# Designing a minibinder against a nuclear transport factor 2 family protein

The target is a nuclear transport factor 2 family protein from a Solirubrobacterales bacterium, and the sequence shown may be a single domain of it. Its binding site combines an exposed strand edge with nearby helix and loop residues. Every statement about binding here is inferred from computed structures, and nothing has been measured.

Target sequence: MPTNIDMVRRIYSDGLFDDDVEGLLALVDPGIEFVNPAEAVESGVRRGPAAIRAAVRSARESFAWSRHELGGLFGGGDRVVAVVTFRARGHGSGAELSQEEAHTWTFREGRILRFEWGRDLPSALAAAGLTTADGAPDNRSDAAEGPASER

Starting binder, 67 residues: MSEFLKLALKYNFGLSPPDVTILEMRREGNTLVVTAEKDGKRYEITLTIDPDDPRKASVSFRRLPPQ

This is the structural model for those sequences.
Amino acid sequence: MPTNIDMVRRIYSDGLFDDDVEGLLALVDPGIEFVNPAEAVESGVRRGPAAIRAAVRSARESFAWSRHELGGLFGGGDRVVAVVTFRARGHGSGAELSQEEAHTWTFREGRILRFEWGRDLPSALAAAGLTTADGAPDNRSDAAEGPASER
Amino acid sequence: MSEFLKLALKYNFGLSPPDVTILEMRREGNTLVVTAEKDGKRYEITLTIDPDDPRKASVSFRRLPPQ
């Protein structure tokens, strides 16, 4: 049986966010909640697979391409926090942006019940009840010291 | 306004630039530091252009403390 950490690792390695939203939705609980940061224009909670499909499709159309690159995983029980670099290229210009993010995945009985993203790894770990000691053995980066960890 | 700032705002706020007030902007070498305001909250956006490829930038974003 794959662990929750293994599932999250495969979400990023298989490109489900960026290239296969139906593959992502096959992993979710029907009660899935997708949570944006409070300061985003679309702040608040989207509920259910159809709302998530619409949000992912809209985000994909905003850029010429985008990808979420995994930098490290922290996990315990039903919570997994991922350090992620978002990369995107704008339409027409060739400009490319990167941004460090923290993603929190909450599981129930092997299905994704909640996804939350933010820009601050220490805050995401604290909210998940985790510390840097909960890092996966194969983390290769200084995930706990990511650029988004400012006070 | 640079293309990098437009992309950073679109991703982080879901907004075109007119929905966020730019309070201050300064450039130091390959770094652009922007102070922005939305709904009475202030943010610092730091864009760092890759010194080896001027088409690439990294962004960091933080909410500033209340005044």

The binder's first helix lies against target Phe63, Phe86 and Ala95, while its fourth strand pairs with the backbone of target Glu96 and Ser98. Each variant is compared with the template, the best design so far. Mutations are always in the binder.

## Lysine in place of Ser58

With lysine at 58, predicted affinity is essentially unaltered. The serine, on the binder's fourth strand, only grazes target Ser98. Lysine also brushes target Glu100 but forms no salt bridge, and the template stays.

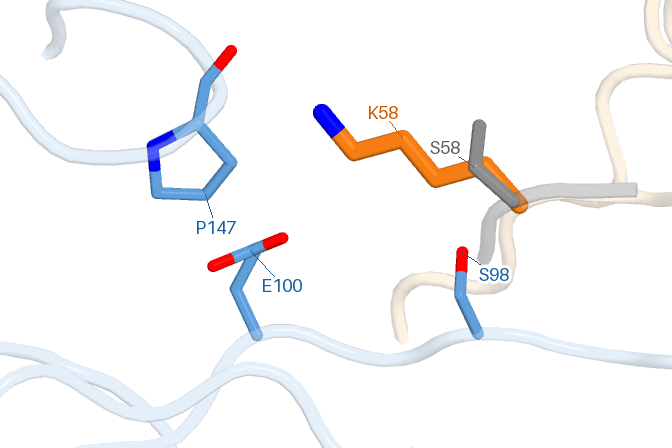
Lysine in place of Ser58 near target Ser98 and Glu100, with the old side chain gray, the new one orange and target residues blue. Here and below, any dashes link polar atoms that lie close in one sampled model; a bond that most other predictions lack is treated as absent in the text.

## Valine in place of Phe61

Owing to valine at 61, the modelled complex strengthens. Further along the same strand, phenylalanine rests against target Arg119, whereas valine just reaches target Gln99. Binder Lys10 gains contact with target Phe63, and binder Asn12 loses its hydrogen bond to Arg119. A small, branched side chain suits a strand and may let the binder settle better. This variant becomes the template.

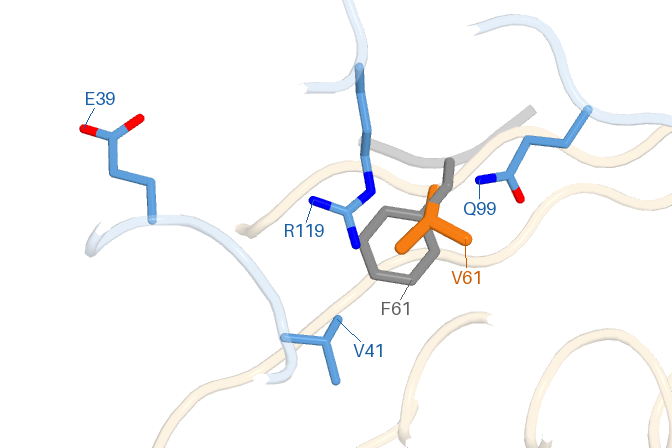
Valine in place of Phe61, with target Val41, Gln99 and Arg119.

## Leucine in place of Phe4, phenylalanine in place of Tyr43, asparagine in place of Ala57

Given these three mutations, the model expects greatly diminished binding. In the template, Phe4 covers target Ala95, Tyr43 skims target Glu39 and Ala40, and Ala57 makes backbone hydrogen bonds with target Glu96 and Ser98. The variant has no reliable placement, so its contacts cannot be read, and it is dropped.

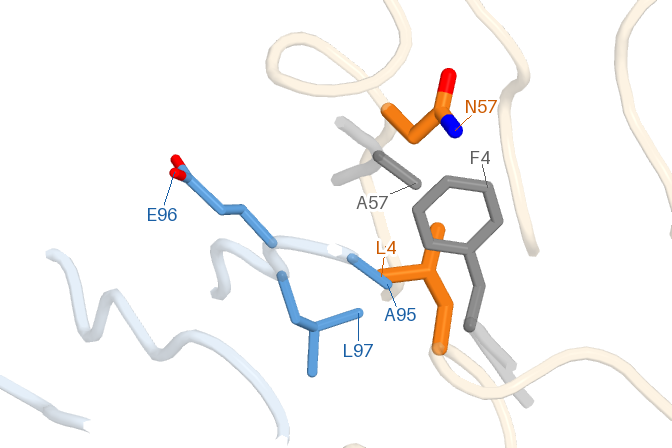
Asparagine in place of Ala57 and leucine in place of Phe4, overlaid on the template's pose near target Ala95, Glu96 and Leu97.

## Leucine in place of Lys10, arginine in place of Tyr11

In this model, the two helix mutations appear to leave the binder far better at binding the target. Lys10 touches target Ser62 and Phe63, and leucine keeps the hydrophobic contact with Phe63. Tyr11 lies among target Phe63, Phe86 and Gln99 and hydrogen-bonds to Glu101. Arginine instead lies against target Phe86 and Trp117 and forms a salt bridge with Glu101. A long, positive side chain plausibly suits this aromatic patch with its neighboring acid, though the two mutations share the credit. Both are carried forward.

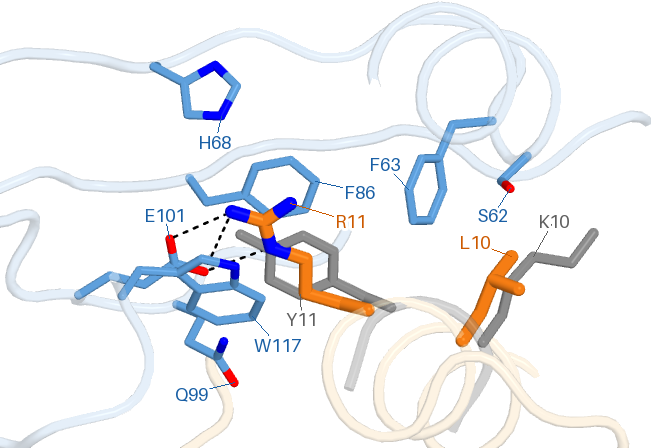
Arginine in place of Tyr11 and leucine in place of Lys10, with target Phe63, Phe86, Glu101 and Trp117.

## Histidine in place of Phe13

Under histidine at 13, predicted affinity goes down. Both rings contact target Val41 from the binder's helix. Histidine is smaller and more polar, so it is probably a poorer partner for that hydrophobic side chain. Phe13 stays.

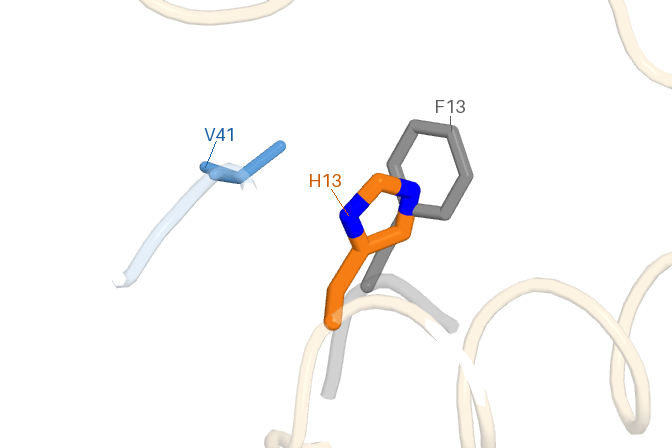
Histidine in place of Phe13, beside target Val41.

## Leucine in place of Phe4, lysine in place of Arg11, isoleucine in place of Lys38

For this trio, predicted affinity is about the same. Leucine still covers target Ala95. Lysine preserves the contact with target Phe86 and the salt bridge to Glu101 but loses Trp117. On the second strand, isoleucine trades a faint contact with target Glu42 for packing against Val41. The mutations may be individually neutral or may offset one another, and the template is unchanged.

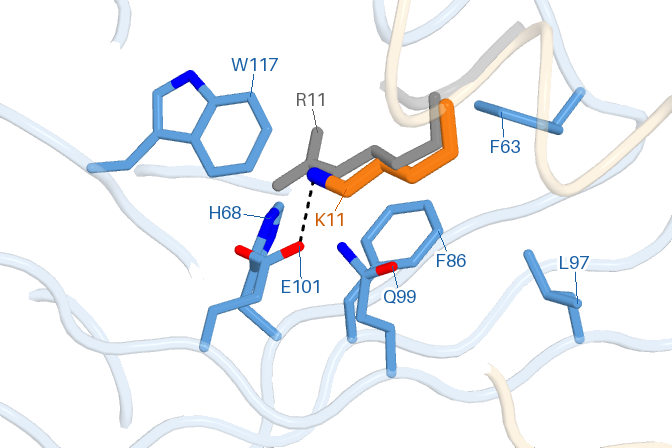
Lysine in place of Arg11, with target Phe86, Glu101 and Trp117.

## Glutamate in place of Arg26

After this charge reversal on the first strand, the modelled complex stays about as stable as before. Neither side chain makes lasting contact with the target. Binder Phe13 and Tyr43 slip off target Val41 at no evident cost. Arg26 remains.

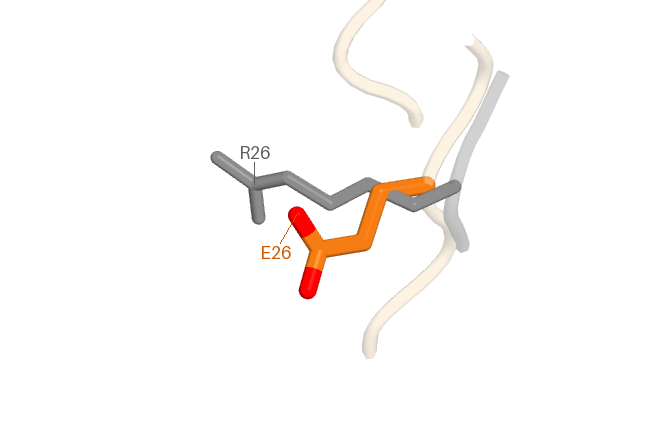
Glutamate in place of Arg26, with no target residue close enough to draw.

## Phenylalanine in place of Tyr43, asparagine in place of Ala57

Given this pair, the model expects much weaker binding. Tyr43 contacts target Val41 in the template and Ala57 pairs with the target strand, but the variant again finds no convincing pose and is dropped. These two mutations therefore suffice without leucine at 4. Asparagine may crowd the paired strands, although the loss of the tyrosine hydroxyl could also matter.

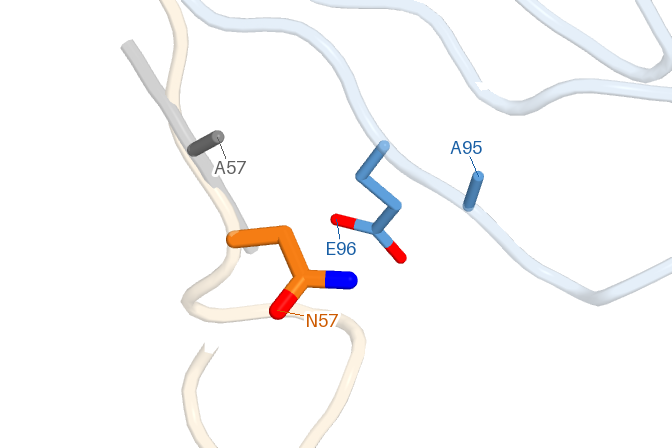
Asparagine in place of Ala57, near target Ala95 and Glu96.

## Glutamine in place of Ser58

In this model, glutamine at 58 leaves the binder no better or worse at binding. Like serine, it scarcely meets target Ser98, suggesting that this side chain contributes little. The template stays.

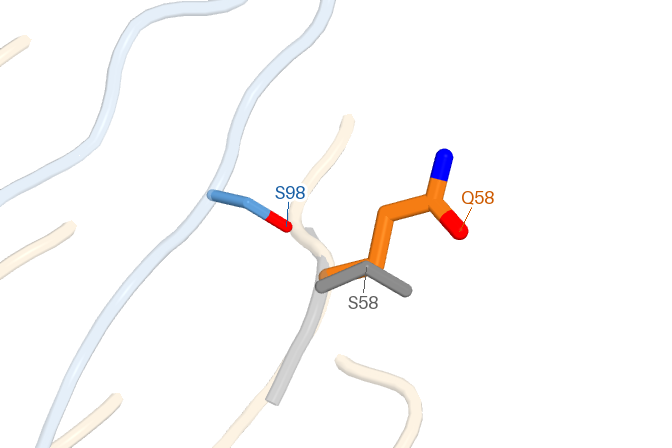
Glutamine in place of Ser58, beside target Ser98.

## Valine in place of Leu32, isoleucine in place of Lys38, arginine in place of Ser60

Under these three strand mutations, predicted affinity goes up. None of the new side chains contacts the target consistently, and of the old ones only Lys38 grazes it, at Glu42. Elsewhere, binder Glu3 gains a hydrogen bond to target Ser93, while Phe13 and Tyr43 shift from target Val41 to Ala40 and Glu39, respectively. Direct contacts do not explain the gain, which may reflect a subtle repositioning. All three enter the template.

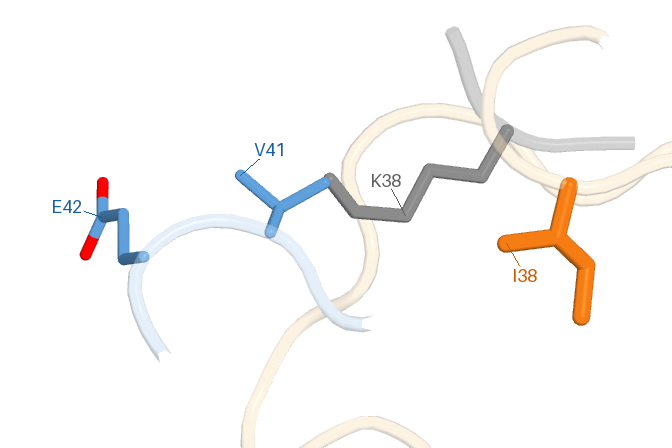
Isoleucine in place of Lys38, near target Val41 and Glu42.

## Serine in place of Arg11, phenylalanine in place of Ser58, leucine in place of Val61

With these three mutations, predicted affinity is compromised. Serine still touches target Phe86 but gives up Trp117 and the Glu101 salt bridge. Phenylalanine spreads over target Ser98, Gln99 and Glu100, and leucine reaches target Arg119. The added contacts may fail to make up for so short a side chain at 11, but no mutation is isolated. The variant is set aside.

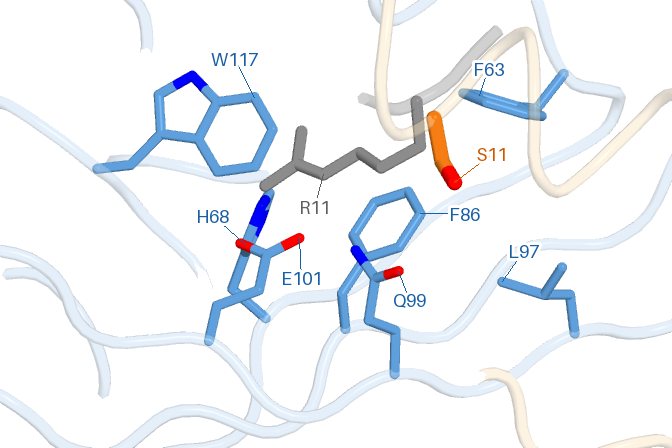
Serine in place of Arg11, with target Phe86, Glu101 and Trp117.

## Lysine in place of Leu10, phenylalanine in place of Leu15, serine in place of Arg60

With this combination, the modelled complex holds together much as before. Lysine keeps leucine's contacts with target Ser62 and Phe63 and adds a hydrogen bond to the Ser62 backbone. Loop position 15, previously free, now touches target Glu42, while position 60 still has no steady partner. Reverting 10 and 60 hints that neither drove the earlier gains, unless phenylalanine compensates. The template stays.

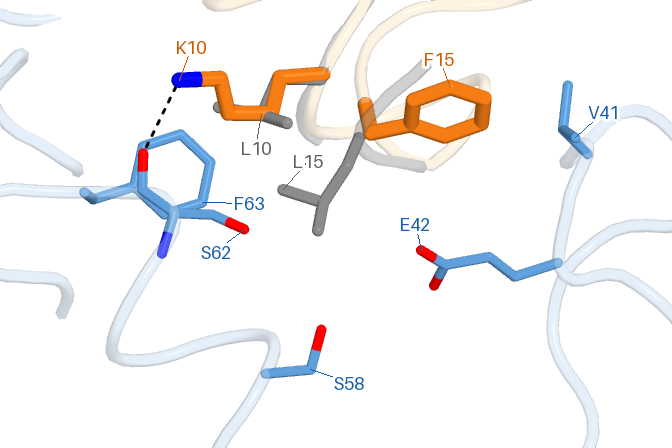
Lysine in place of Leu10 and phenylalanine in place of Leu15, with target Glu42, Ser62 and Phe63.

## Tyrosine in place of Arg11, threonine in place of Ser58

Given these two mutations, the model expects diminished binding. Tyrosine regains target Phe63 and Gln99, but loses Trp117 and offers Glu101 a hydrogen bond instead of a salt bridge. Threonine adds a hydrogen bond to target Ser98. Because single mutations at 58 have been neutral, tyrosine is the likelier cause. Arg11 and Ser58 stay.

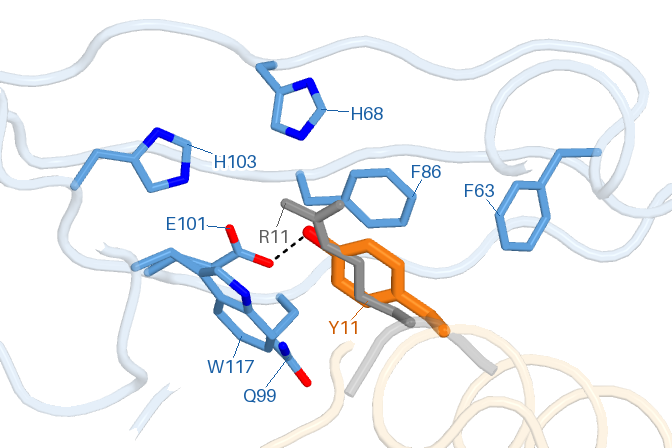
Tyrosine in place of Arg11, with target Phe63, Phe86, Glu101 and Trp117.

## Tryptophan in place of Leu7, tyrosine in place of Lys41, glutamate in place of Ala57

In this model, these mutations leave the binder far worse at binding. In the template, Leu7 nestles among target Phe63, Gly90, Ala95 and Leu97, Lys41 grazes target Glu39, and Ala57 pairs with the target strand. No dependable pose emerges for the variant, which is dropped. Tryptophan could overfill the leucine's pocket, or glutamate could disturb the strand pairing.

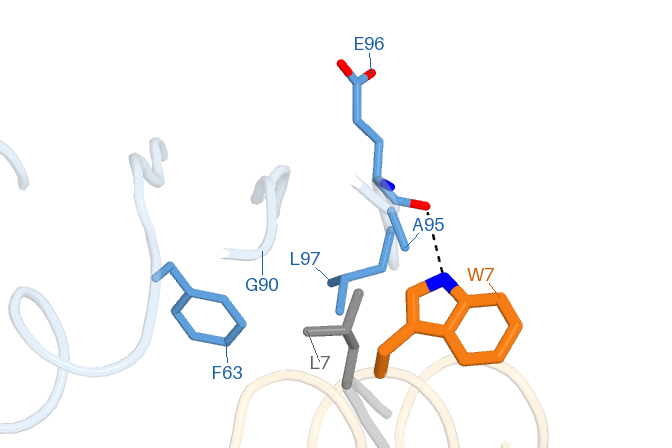
Tryptophan in place of Leu7, with target Phe63, Gly90, Ala95 and Leu97.

## Glycine in place of Pro18

Under glycine at 18, predicted affinity holds steady. Neither residue engages the target from this binder loop, and any added flexibility has no apparent effect. Pro18 is retained.

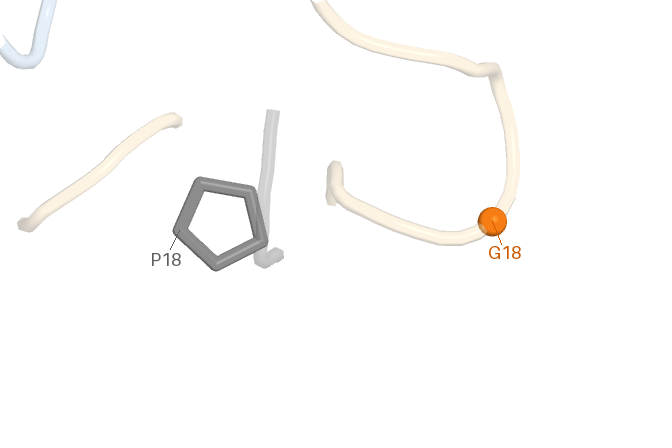
Glycine in place of Pro18, with the old binder overlaid on the new pose and no target residue close enough to draw.

## Isoleucine in place of Arg11, asparagine in place of Leu15, asparagine in place of Arg63

For these three mutations, predicted affinity is roughly unaltered. Isoleucine gives up target Trp117 and Glu101 but fits against Phe63, Phe86 and Leu97. Asn15 adds a hydrogen bond to target Ser62, and Asn63 touches target Glu39 as arginine does. The salt bridge is thus dispensable in this combination, perhaps because hydrophobic packing and the new hydrogen bond make up for it. The template stays.

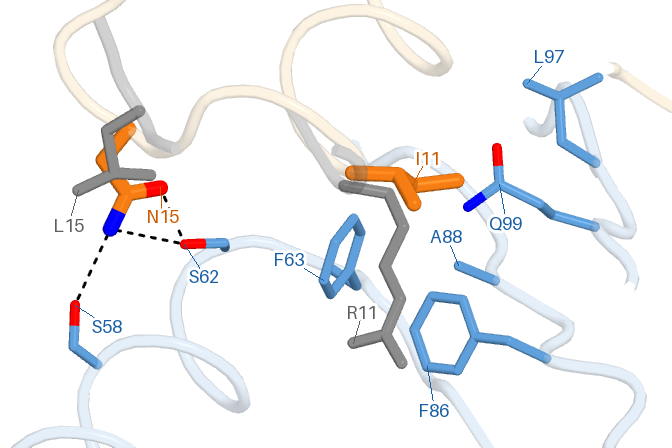
Isoleucine in place of Arg11 and asparagine in place of Leu15, with target Ser62, Phe63, Phe86 and Leu97.

## The final design

The best design carries Leu10, Arg11, Val32, Ile38, Arg60 and Val61. It is predicted to bind far better than the starting binder, and its interface is modelled with confidence.

Final sequence: MSEFLKLALLRNFGLSPPDVTILEMRREGNTVVVTAEIDGKRYEITLTIDPDDPRKASVRVRRLPPQ

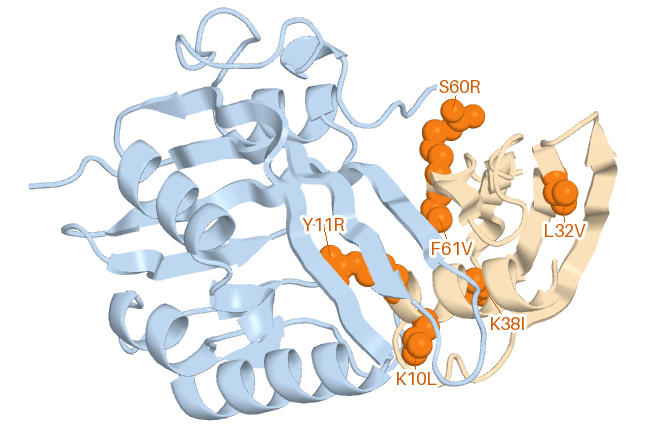
The final complex, with the target pale blue, the binder pale orange and side chains that differ from the start as orange spheres.

## What this target wants from a binder

The predictions favor a paired strand beside a packed helix. Binder Arg55, Ala57 and Val59 hydrogen-bond through their backbones to target Glu96 and Ser98. Alanine is the safest choice at 57, since every larger replacement comes with a lost pose, though always alongside other mutations. Valine is preferred to phenylalanine at 61, while 58 accepts several polar side chains.

On the helix, the predictions favor hydrophobic residues at 4 and 7 against target Ala95 and the pocket by Phe63, with leucine or lysine at 10 and phenylalanine rather than histidine at 13. At 11, arginine serves both target Phe86 and Glu101, and lysine or isoleucine is tolerated in the combinations tried. Serine or tyrosine at 11, tryptophan at 7 and phenylalanine at 43 accompany predicted losses and are best avoided, although none is tested alone.